# Reading the surface of a HicA toxin

An isoleucine on a beta strand makes a greasy patch in a site otherwise rich in histidines, serines and glutamines. The site belongs to our target, a type II toxin-antitoxin system HicA family toxin from Candidatus Puniceispirillum marinum. A 77-residue minibinder meets it with two helices joined by an acidic loop.

Target sequence: MPARELFRMASSKRTLKVREVIAALEKHGFTQEPAKGSHRKFKKAGHPGHVIVSGKSGSDVIQQTLKSMIAQSGLPDACLYGECDC

Starting binder: SLASLSKAEKKALLLEIYSDMKEAAMDIFDKIAKALKGGGGDDDDDDPPPAIQALMNATLSPMNDFYDEQLAAIEAQ

Co-folded model of the target and the binder:
């Protein structure tokens, strides 16, 4: 079996729900602020920028959207998966 | 000047710019979604139309690549 196929099999990751991302943000000091449109906006004192969260709480978070929220939050990705004590 | 900023200050500026770009894009997508639905209520789970979902994904991918490229360039300084 090619190494690429074995690597891909081992790289499976669970899909997060929007509510799980929101809970992680709130646990780490982000609070929801008013936003225009259908998205939610989260801000943390002393943290540059903000986190834009789209979709209903029960919706799945796709990879590019999750990558964007991780980048905006400045948190390790493990924290969004509930896997750190930070 | 920008040349005098620390790595930490450059990363903070990058994140501010990225956050503003993403928010502006989401606001535009919301307006397009409303126009495509003819102004009627888009209730029941509020998912964007498939064409808007595709546009969001097509826009986020290069924005994420841009952020990663700029962050890596700052770290290499």
């Amino acid at each position: 079996m090619p190494a690429r196929e074995l690597f891909r099999m081992a790289s499976s990751k669970r899909t997060l729900k929007v509510r799980e991302v929101i809970a992680a943000l709130e646990k780490h000091g982000f609070t929801q602020e008013p936003a225009k449109g259908s998205h939610r906006k989260f801000k943390k004192a002393g943290h540059p920028g903000h986190v834009i969260v789209s979709g209903k709480s029960g919706s799945d978070v796709i990879q590019q959207t999750l990558k964007s929220m991780i980048a905006q939050s400045g948190l390790p990705d493990a924290c969004l998966y509930g896997e750190c004590d930070c | 000047s920008l040349a005098s900023l620390s790595k930490a200050e450059k990363k903070a500026l990058l994140l501010e710019i990225y956050s503003d770009m993403k928010e502006a894009a989401m606001d535009i997508f919301d307006k397009i979604a409303k126009a495509l639905k003819g102004g009627g209520g888009d209730d029941d789970d509020d998912d964007p139309p498939p064409a808007i979902q595709a546009l969001m994904n097509a826009t986020l991918s290069p924005m994420n690549d841009f952020y990663d490229e700029q962050l890596a360039a700052i770290e290499a300084q």

Every structure and change in binding here is computed, with nothing measured. Each trial mutates the binder and is compared with the template, the best design so far.

## Where the two helices meet the target

What does p.Lys22Gln/p.Ser61Lys do? In the first helix, Lys22 hydrogen-bonds to target Ser68, Gln72 and the backbone of that isoleucine, Ile52. In the second, Ser61 touches target Gln64.

Prediction: computed binding goes up, and this becomes the template. Gln22 keeps the Ser68 bond and lies against Ile52 and Gln72, while Lys61 still touches Gln64. Removing a charge from beside Ile52 may help, though the mutations share the credit.

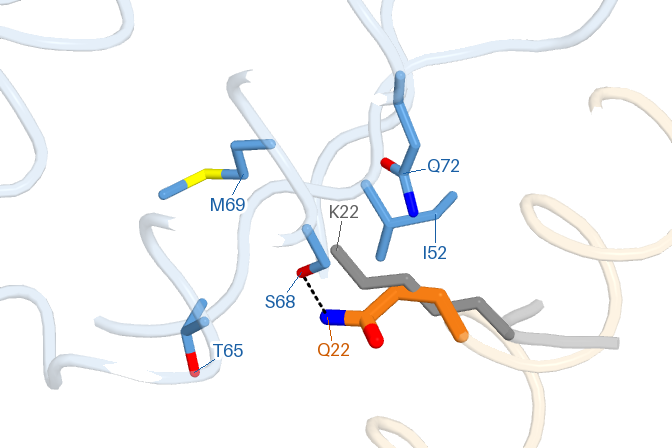
The p.Lys22Gln site with target Ile52, Ser68 and Gln72; in close-ups the old side chain is gray, the new one orange and the target blue. Here and below, any dashes link polar atoms that lie close in one sampled model; only those that persist from model to model count as bonds in the text.

How about p.Asp44Lys/p.Asn64Phe? Loop residue Asp44 grazes target Lys56, and the binder's Asn64, in the second helix, hydrogen-bonds to the backbone and side chain of target Gln64.

Prediction: the pair is expected to hurt. Lys44 finds no steady partner, and Phe64 rests against target Lys67 and Ala71. A ring cannot replace the amide's hydrogen bonds, a plausible cost.

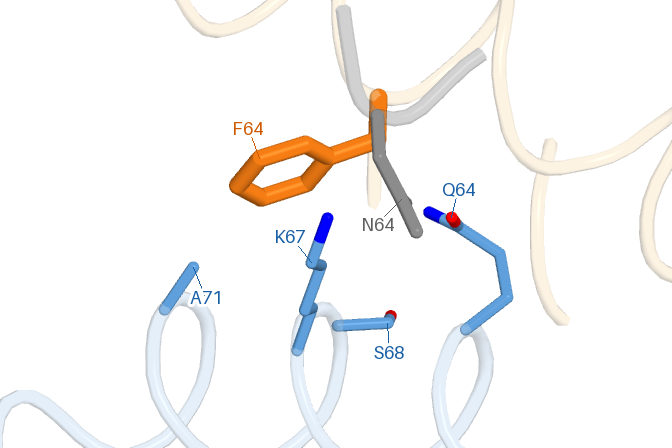
The p.Asn64Phe site with target Gln64, Lys67 and Ala71.

## The first helix and the target's strands

Is there room for p.Leu15Tyr/p.Glu23Trp? Leu15 touches target Pro48. Glu23 forms a salt bridge with target Lys41, hydrogen-bonds to His39 and His50, and touches Ile52.

Prediction: the design scores far below the template. Tyr15 stays on Pro48, while Trp23 spreads over target Ala35, His39, Lys41 and Ile52 without the polar bonds. Bulk at either position could be responsible.

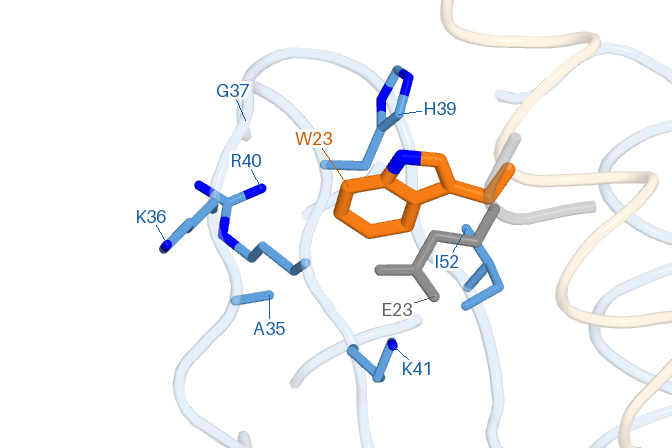
The p.Glu23Trp site with target Ala35, His39, Lys41 and Ile52.

What happens with p.Glu23Pro/p.Asp43Leu? This removes the same glutamate from target Lys41 and the histidines, plus a loop aspartate that skims target Lys56.

Prediction: computed binding drops sharply. The model cannot place the binder reliably, so there are no trustworthy contacts to explain why.

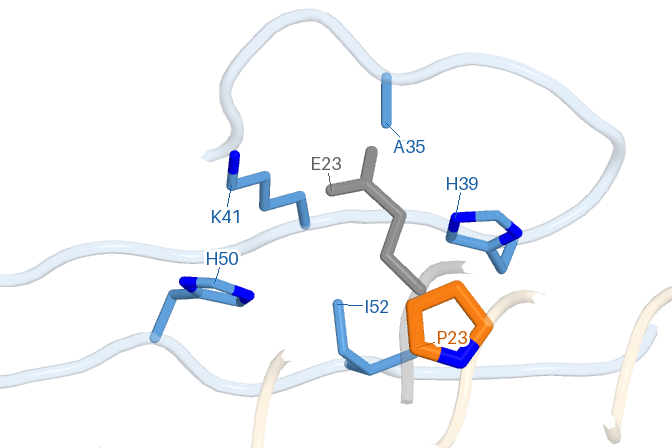
The p.Glu23Pro site with target His39, Lys41 and His50.

## Around the target's helix

And p.Gln22Met/p.Asn57Gln? Gln22 sits against target Ile52 and Gln72 and bonds to Ser68. Asn57, in the second helix, touches target Ile62 and bonds to the backbone of Gln64.

Prediction: these are expected to help, and both enter the template. Met22 lies against Gln72, while Gln57 keeps the backbone bond and adds one to target Thr65. The longer amide's reach may matter, as may a flexible, nonpolar side chain between the target's strand and helix.

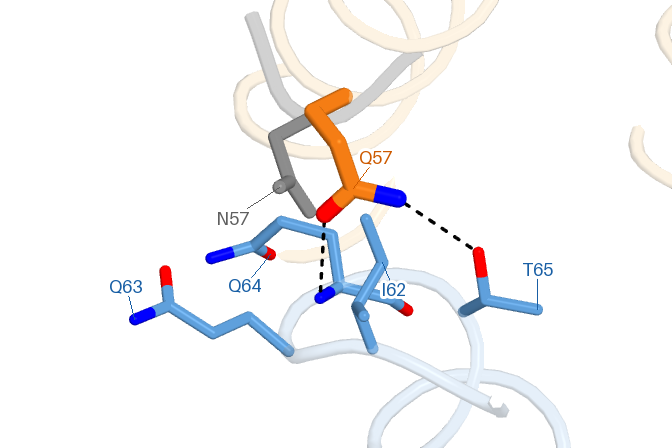
The p.Asn57Gln site with target Ile62, Gln64 and Thr65.

Does the interface accept p.Ser19Asp/p.Met56Pro? Ser19 nestles against target Gly49 and hydrogen-bonds with His50. Met56 only brushes target Ser54.

Prediction: computed binding goes down. Asp19 still bonds to His50, but the binder's Leu15 and Met22 lose target Gln72, and Pro56 has no steady contact. Aspartate may crowd this spot, or proline may disturb the second helix.

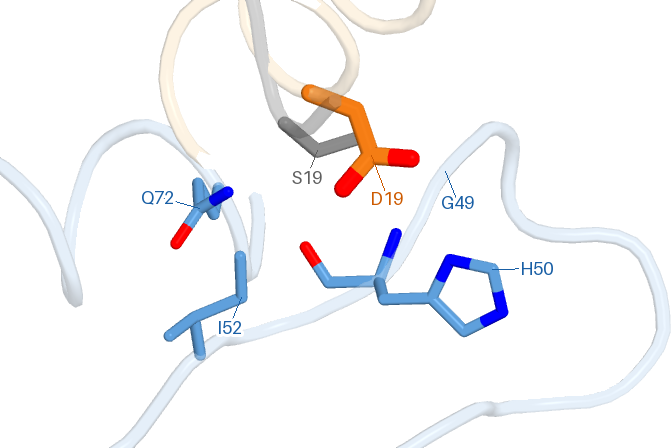
The p.Ser19Asp site with target Gly49, His50 and Gln72.

What comes of p.Tyr18Phe/p.Asp47Asn? Tyr18, in the first helix, bonds to target Ser68 and touches Gln72. Asp47, in the loop, bonds to target Ser59.

Prediction: the design scores above the template and replaces it. Phe18 lies against Ser68 and Gln72 without needing a hydroxyl. Asn47 bonds to the backbone and side chain of target Asp60, and the binder's Asp46 settles against target Gly58 and Ser59. A neutral amide plausibly suits Asp60 better than another acid, though its effect is not isolated.

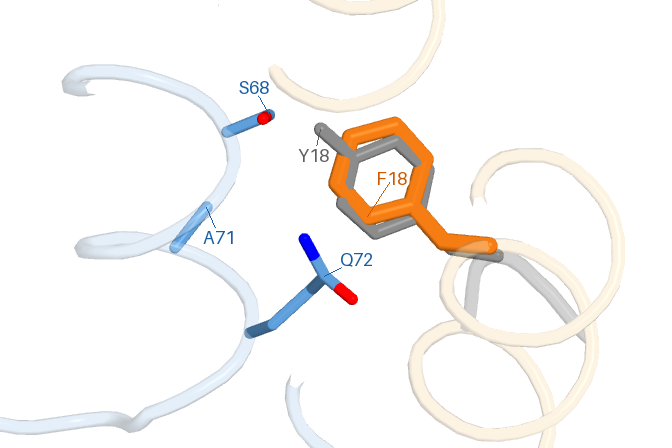
The p.Tyr18Phe site with target Ser68, Ala71 and Gln72.

## The second helix and its surroundings

What about p.Asp30Thr/p.Leu60Gln? Asp30, in the first helix, bonds to target Ser38, and Leu60 leans on target Gln64 and Thr65.

Prediction: computed binding holds about level, so the template stays. Thr30 hardly reaches Ser38. Gln60 keeps leucine's neighbors and bonds to Thr65, while the binder's Gln57 loses its own Thr65 bond. Gains and losses may cancel.

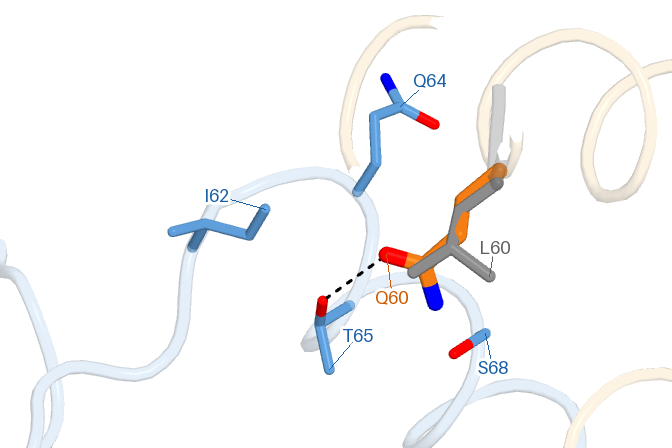
The p.Leu60Gln site with target Gln64 and Thr65.

Can acid and amide trade places in p.Asp46Asn/p.Asn64Asp? Asp46 touches target Lys56, Gly58 and Ser59. Asn64 bonds to target Gln64 and rests against Lys67 and Ser68.

Prediction: the swap is expected to hurt. Asn46 keeps only faint contact with Ser59. Asp64 bonds to the Gln64 side chain and Ser68, but both it and the binder's Gln57 lose the Gln64 backbone. Aspartate lacks asparagine's hydrogen-bond donor, which may explain this.

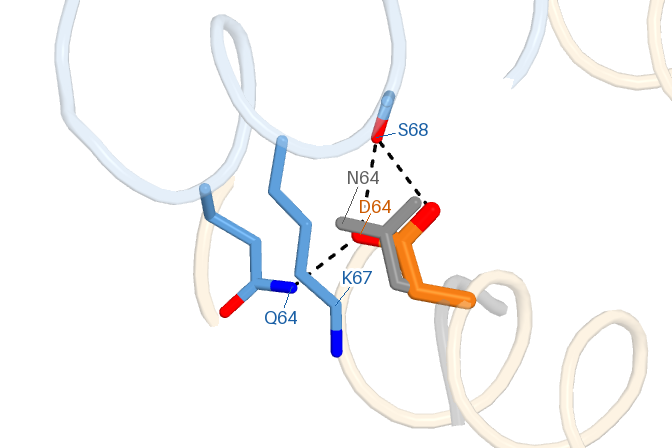
The p.Asn64Asp site with target Gln64, Lys67 and Ser68.

How do the arginines of p.Lys61Arg/p.Tyr67Arg fare? Lys61 touches target Gln64, and Tyr67 covers target Ala71.

Prediction: the design scores level with the template and is set aside. Each arginine keeps its predecessor's partner, suggesting that a long side chain can stand in at either position.

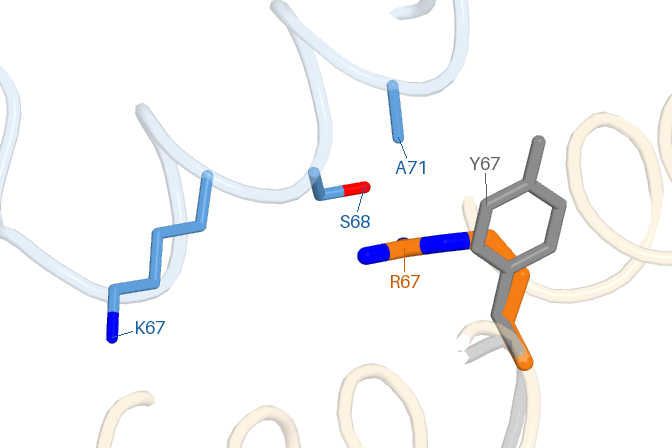
The p.Tyr67Arg site with target Lys67, Ser68 and Ala71.

What follows from p.Asp46Glu/p.Asp68Ala? Asp46 lies along target Lys56, Gly58 and Ser59, while Asp68, in the second helix, forms a salt bridge with target Lys67.

Prediction: little change in computed binding, and the template stands. Glu46 only skims the target loop, and Ala68 has no lasting contact. Neither original interaction seems essential.

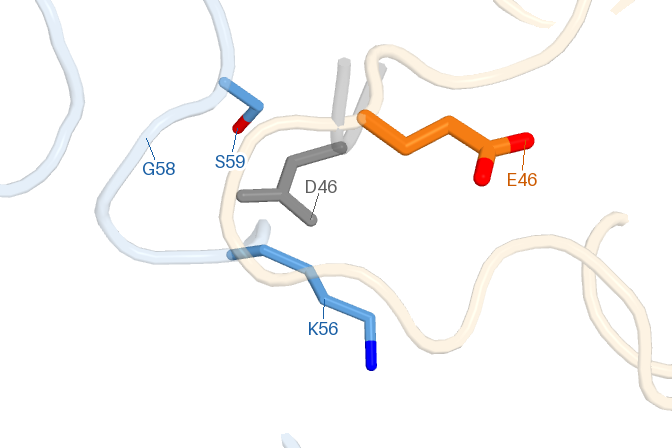
The p.Asp46Glu site with target Lys56, Gly58 and Ser59.

## Back along the first helix

What does the current template make of p.Glu23Pro/p.Lys34Thr? Glu23 pairs with target Lys41, bonds to His39 and touches Ile52. Lys34 grazes target Ser38.

Prediction: the design scores about the same and is not kept. Pro23 touches His39 and Ile52, Thr34 has no steady partner, and the binder's Asp27 gains bonds to Ser38, perhaps compensating. The Lys41 salt bridge looks dispensable here. The earlier drop with this proline may reflect its companion mutation or the older template.

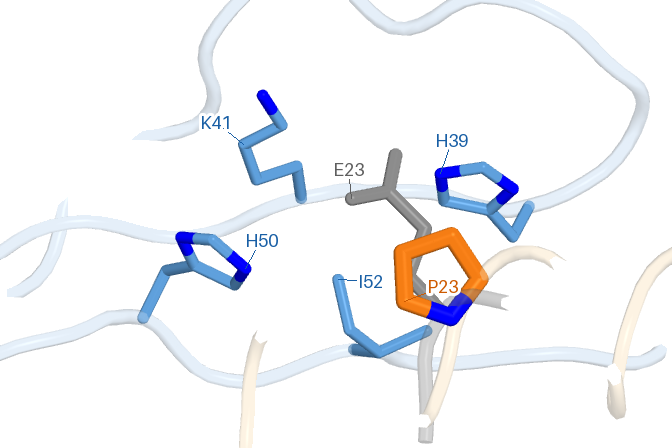
The p.Glu23Pro site with target His39, Lys41 and Ile52.

## Across the target's Gln64 and Ser68

What is the effect of p.Asp20Ser/p.Asn64Ser? Asp20, in the first helix, just reaches target His50. Asn64 holds target Gln64 by backbone and side chain.

Prediction: computed binding falls steeply. Ser20 makes no steady contact, and Ser64 bonds only to target Ser68. The binder's Gln57 also loses the Gln64 backbone, and its Asp46 leaves target Gly58 and Ser59. Serine is probably too short to do asparagine's job.

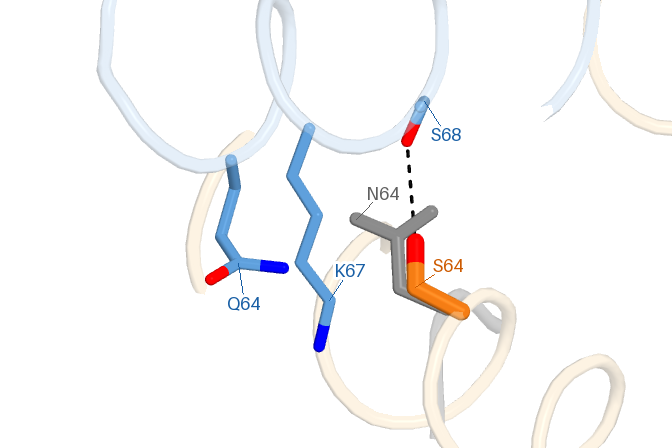
The p.Asn64Ser site with target Gln64, Lys67 and Ser68.

How do two leucines do, in p.Phe18Leu/p.Asn64Leu? Phe18 rests against target Ser68 and Gln72, while Asn64 bonds to target Gln64.

Prediction: this scores below the template. Leu18 keeps only Gln72. Leu64 touches target Gln64, Lys67 and Ser68 without hydrogen bonds, suggesting that roughly matching asparagine's size is not enough.

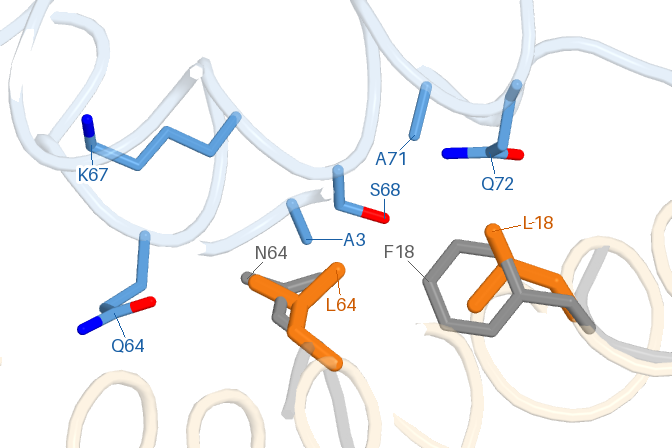
The p.Phe18Leu/p.Asn64Leu sites with target Gln64, Ser68 and Gln72.

And p.Phe18Val/p.Asn64Glu? These replace the same ring over target Ser68 and Gln72, and the same amide on target Gln64.

Prediction: the pair is expected to hurt badly. Val18 loses steady contact, and Glu64 bonds to Ser68 instead of Gln64. Valine may be too short, and glutamate cannot donate a hydrogen bond to the backbone.

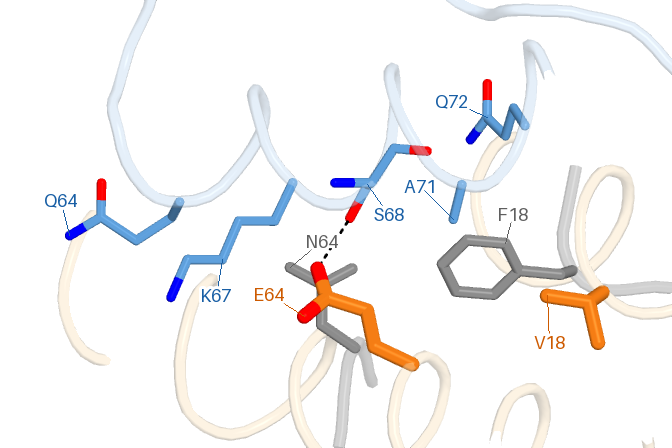
The p.Phe18Val/p.Asn64Glu sites with target Gln64, Ser68 and Gln72.

Where does p.Phe18Leu/p.Asp68Ser land? Phe18 covers target Ser68 and Gln72, and the binder's Asp68 pairs with target Lys67.

Prediction: computed binding hardly moves, and the template is retained. Leu18 touches target Ala71 and Gln72, while the new serine has no steady partner. Leucine seems tolerated at 18, which points to position 64 as the likelier problem in the double-leucine trial.

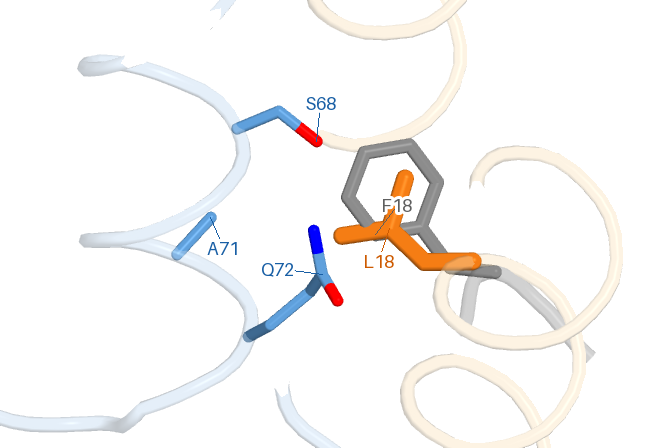
The p.Phe18Leu site with target Ser68, Ala71 and Gln72.

What of p.Leu60His/p.Asn64Val? Leu60 lies against target Gln64 and Thr65, one helical turn from where Asn64 bonds to Gln64.

Prediction: the design scores far below the template. His60 keeps leucine's partners, but Val64 touches only target Ser68. Losing the amide is again a likely cause, and valine's branching is also awkward in a helix.

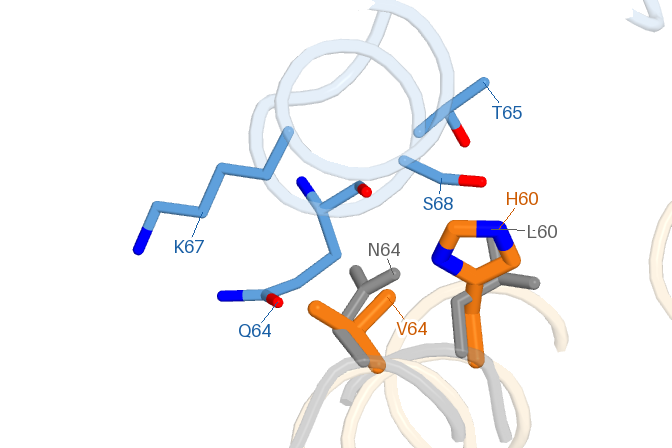
The p.Leu60His/p.Asn64Val sites with target Gln64, Thr65 and Ser68.

## Beside the target's loops

Do the rings of p.Asp30Phe/p.Gln53Trp fit? Asp30 bonds to target Ser38, and Gln53, in the second helix, brushes target Ile62.

Prediction: computed binding goes down. Phe30 touches target Ser38, Ser54 and Gly55, and Trp53 meets Ile62. Meanwhile the binder's Met22 loses target Ile52, and its Asp46 loses target Gly58 and Ser59. The added bulk may nudge the binder off those contacts.

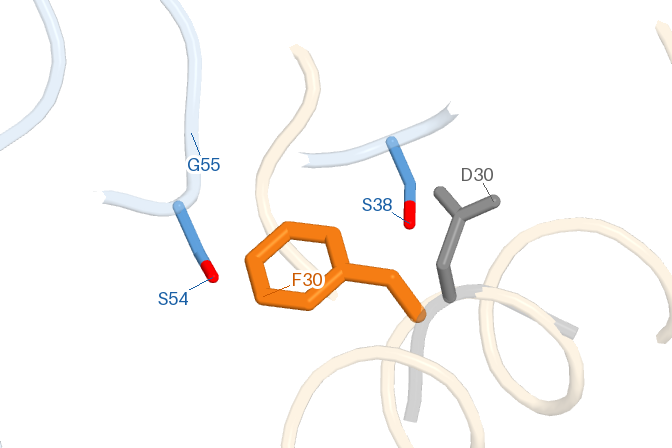
The p.Asp30Phe site with target Ser38, Ser54 and Gly55.

## What this target wants

The best design carries p.Tyr18Phe/p.Lys22Met/p.Asp47Asn/p.Asn57Gln/p.Ser61Lys. It scores far above the starting binder in predicted binding, and its interface is modelled with confidence.

Final binder: SLASLSKAEKKALLLEIFSDMMEAAMDIFDKIAKALKGGGGDDDDDNPPPAIQALMQATLKPMNDFYDEQLAAIEAQ

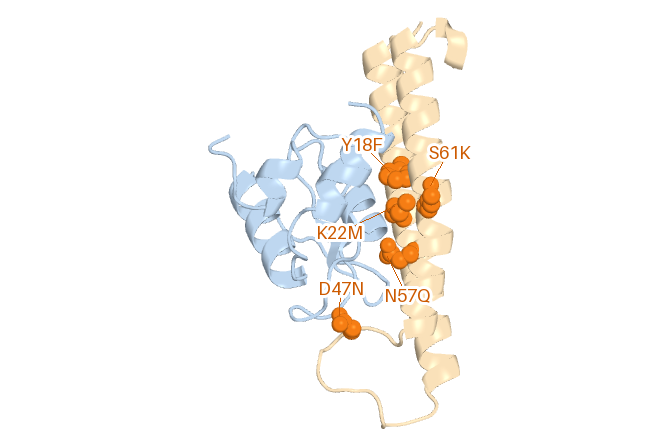
The final complex, with the target pale blue, the binder pale orange and side chains that differ from the start as orange spheres.

The predictions most consistently favor asparagine at binder position 64, bonded to the backbone and side chain of target Gln64. Every replacement loses that backbone bond and scores lower, though each comes with a second mutation. They also favor neutral amides at 57, reaching target Gln64 and Thr65, and at 47, facing target Asp60.

On the first helix, they favor methionine at 22, against target Ile52, Ser68 and Gln72, with phenylalanine or leucine at 18 and a small serine at 19 beside target His50. Positions 61 and 67 accept arginine, and the salt bridges from 23 and 68 appear optional.

The predictions argue against swapping out the binder's Asn64, and more tentatively against valine at 18, proline at 56, or large rings at 15, 23, 30 and 53. They favor nonpolar contact between the target's strand and helix, flanked by well-placed amides.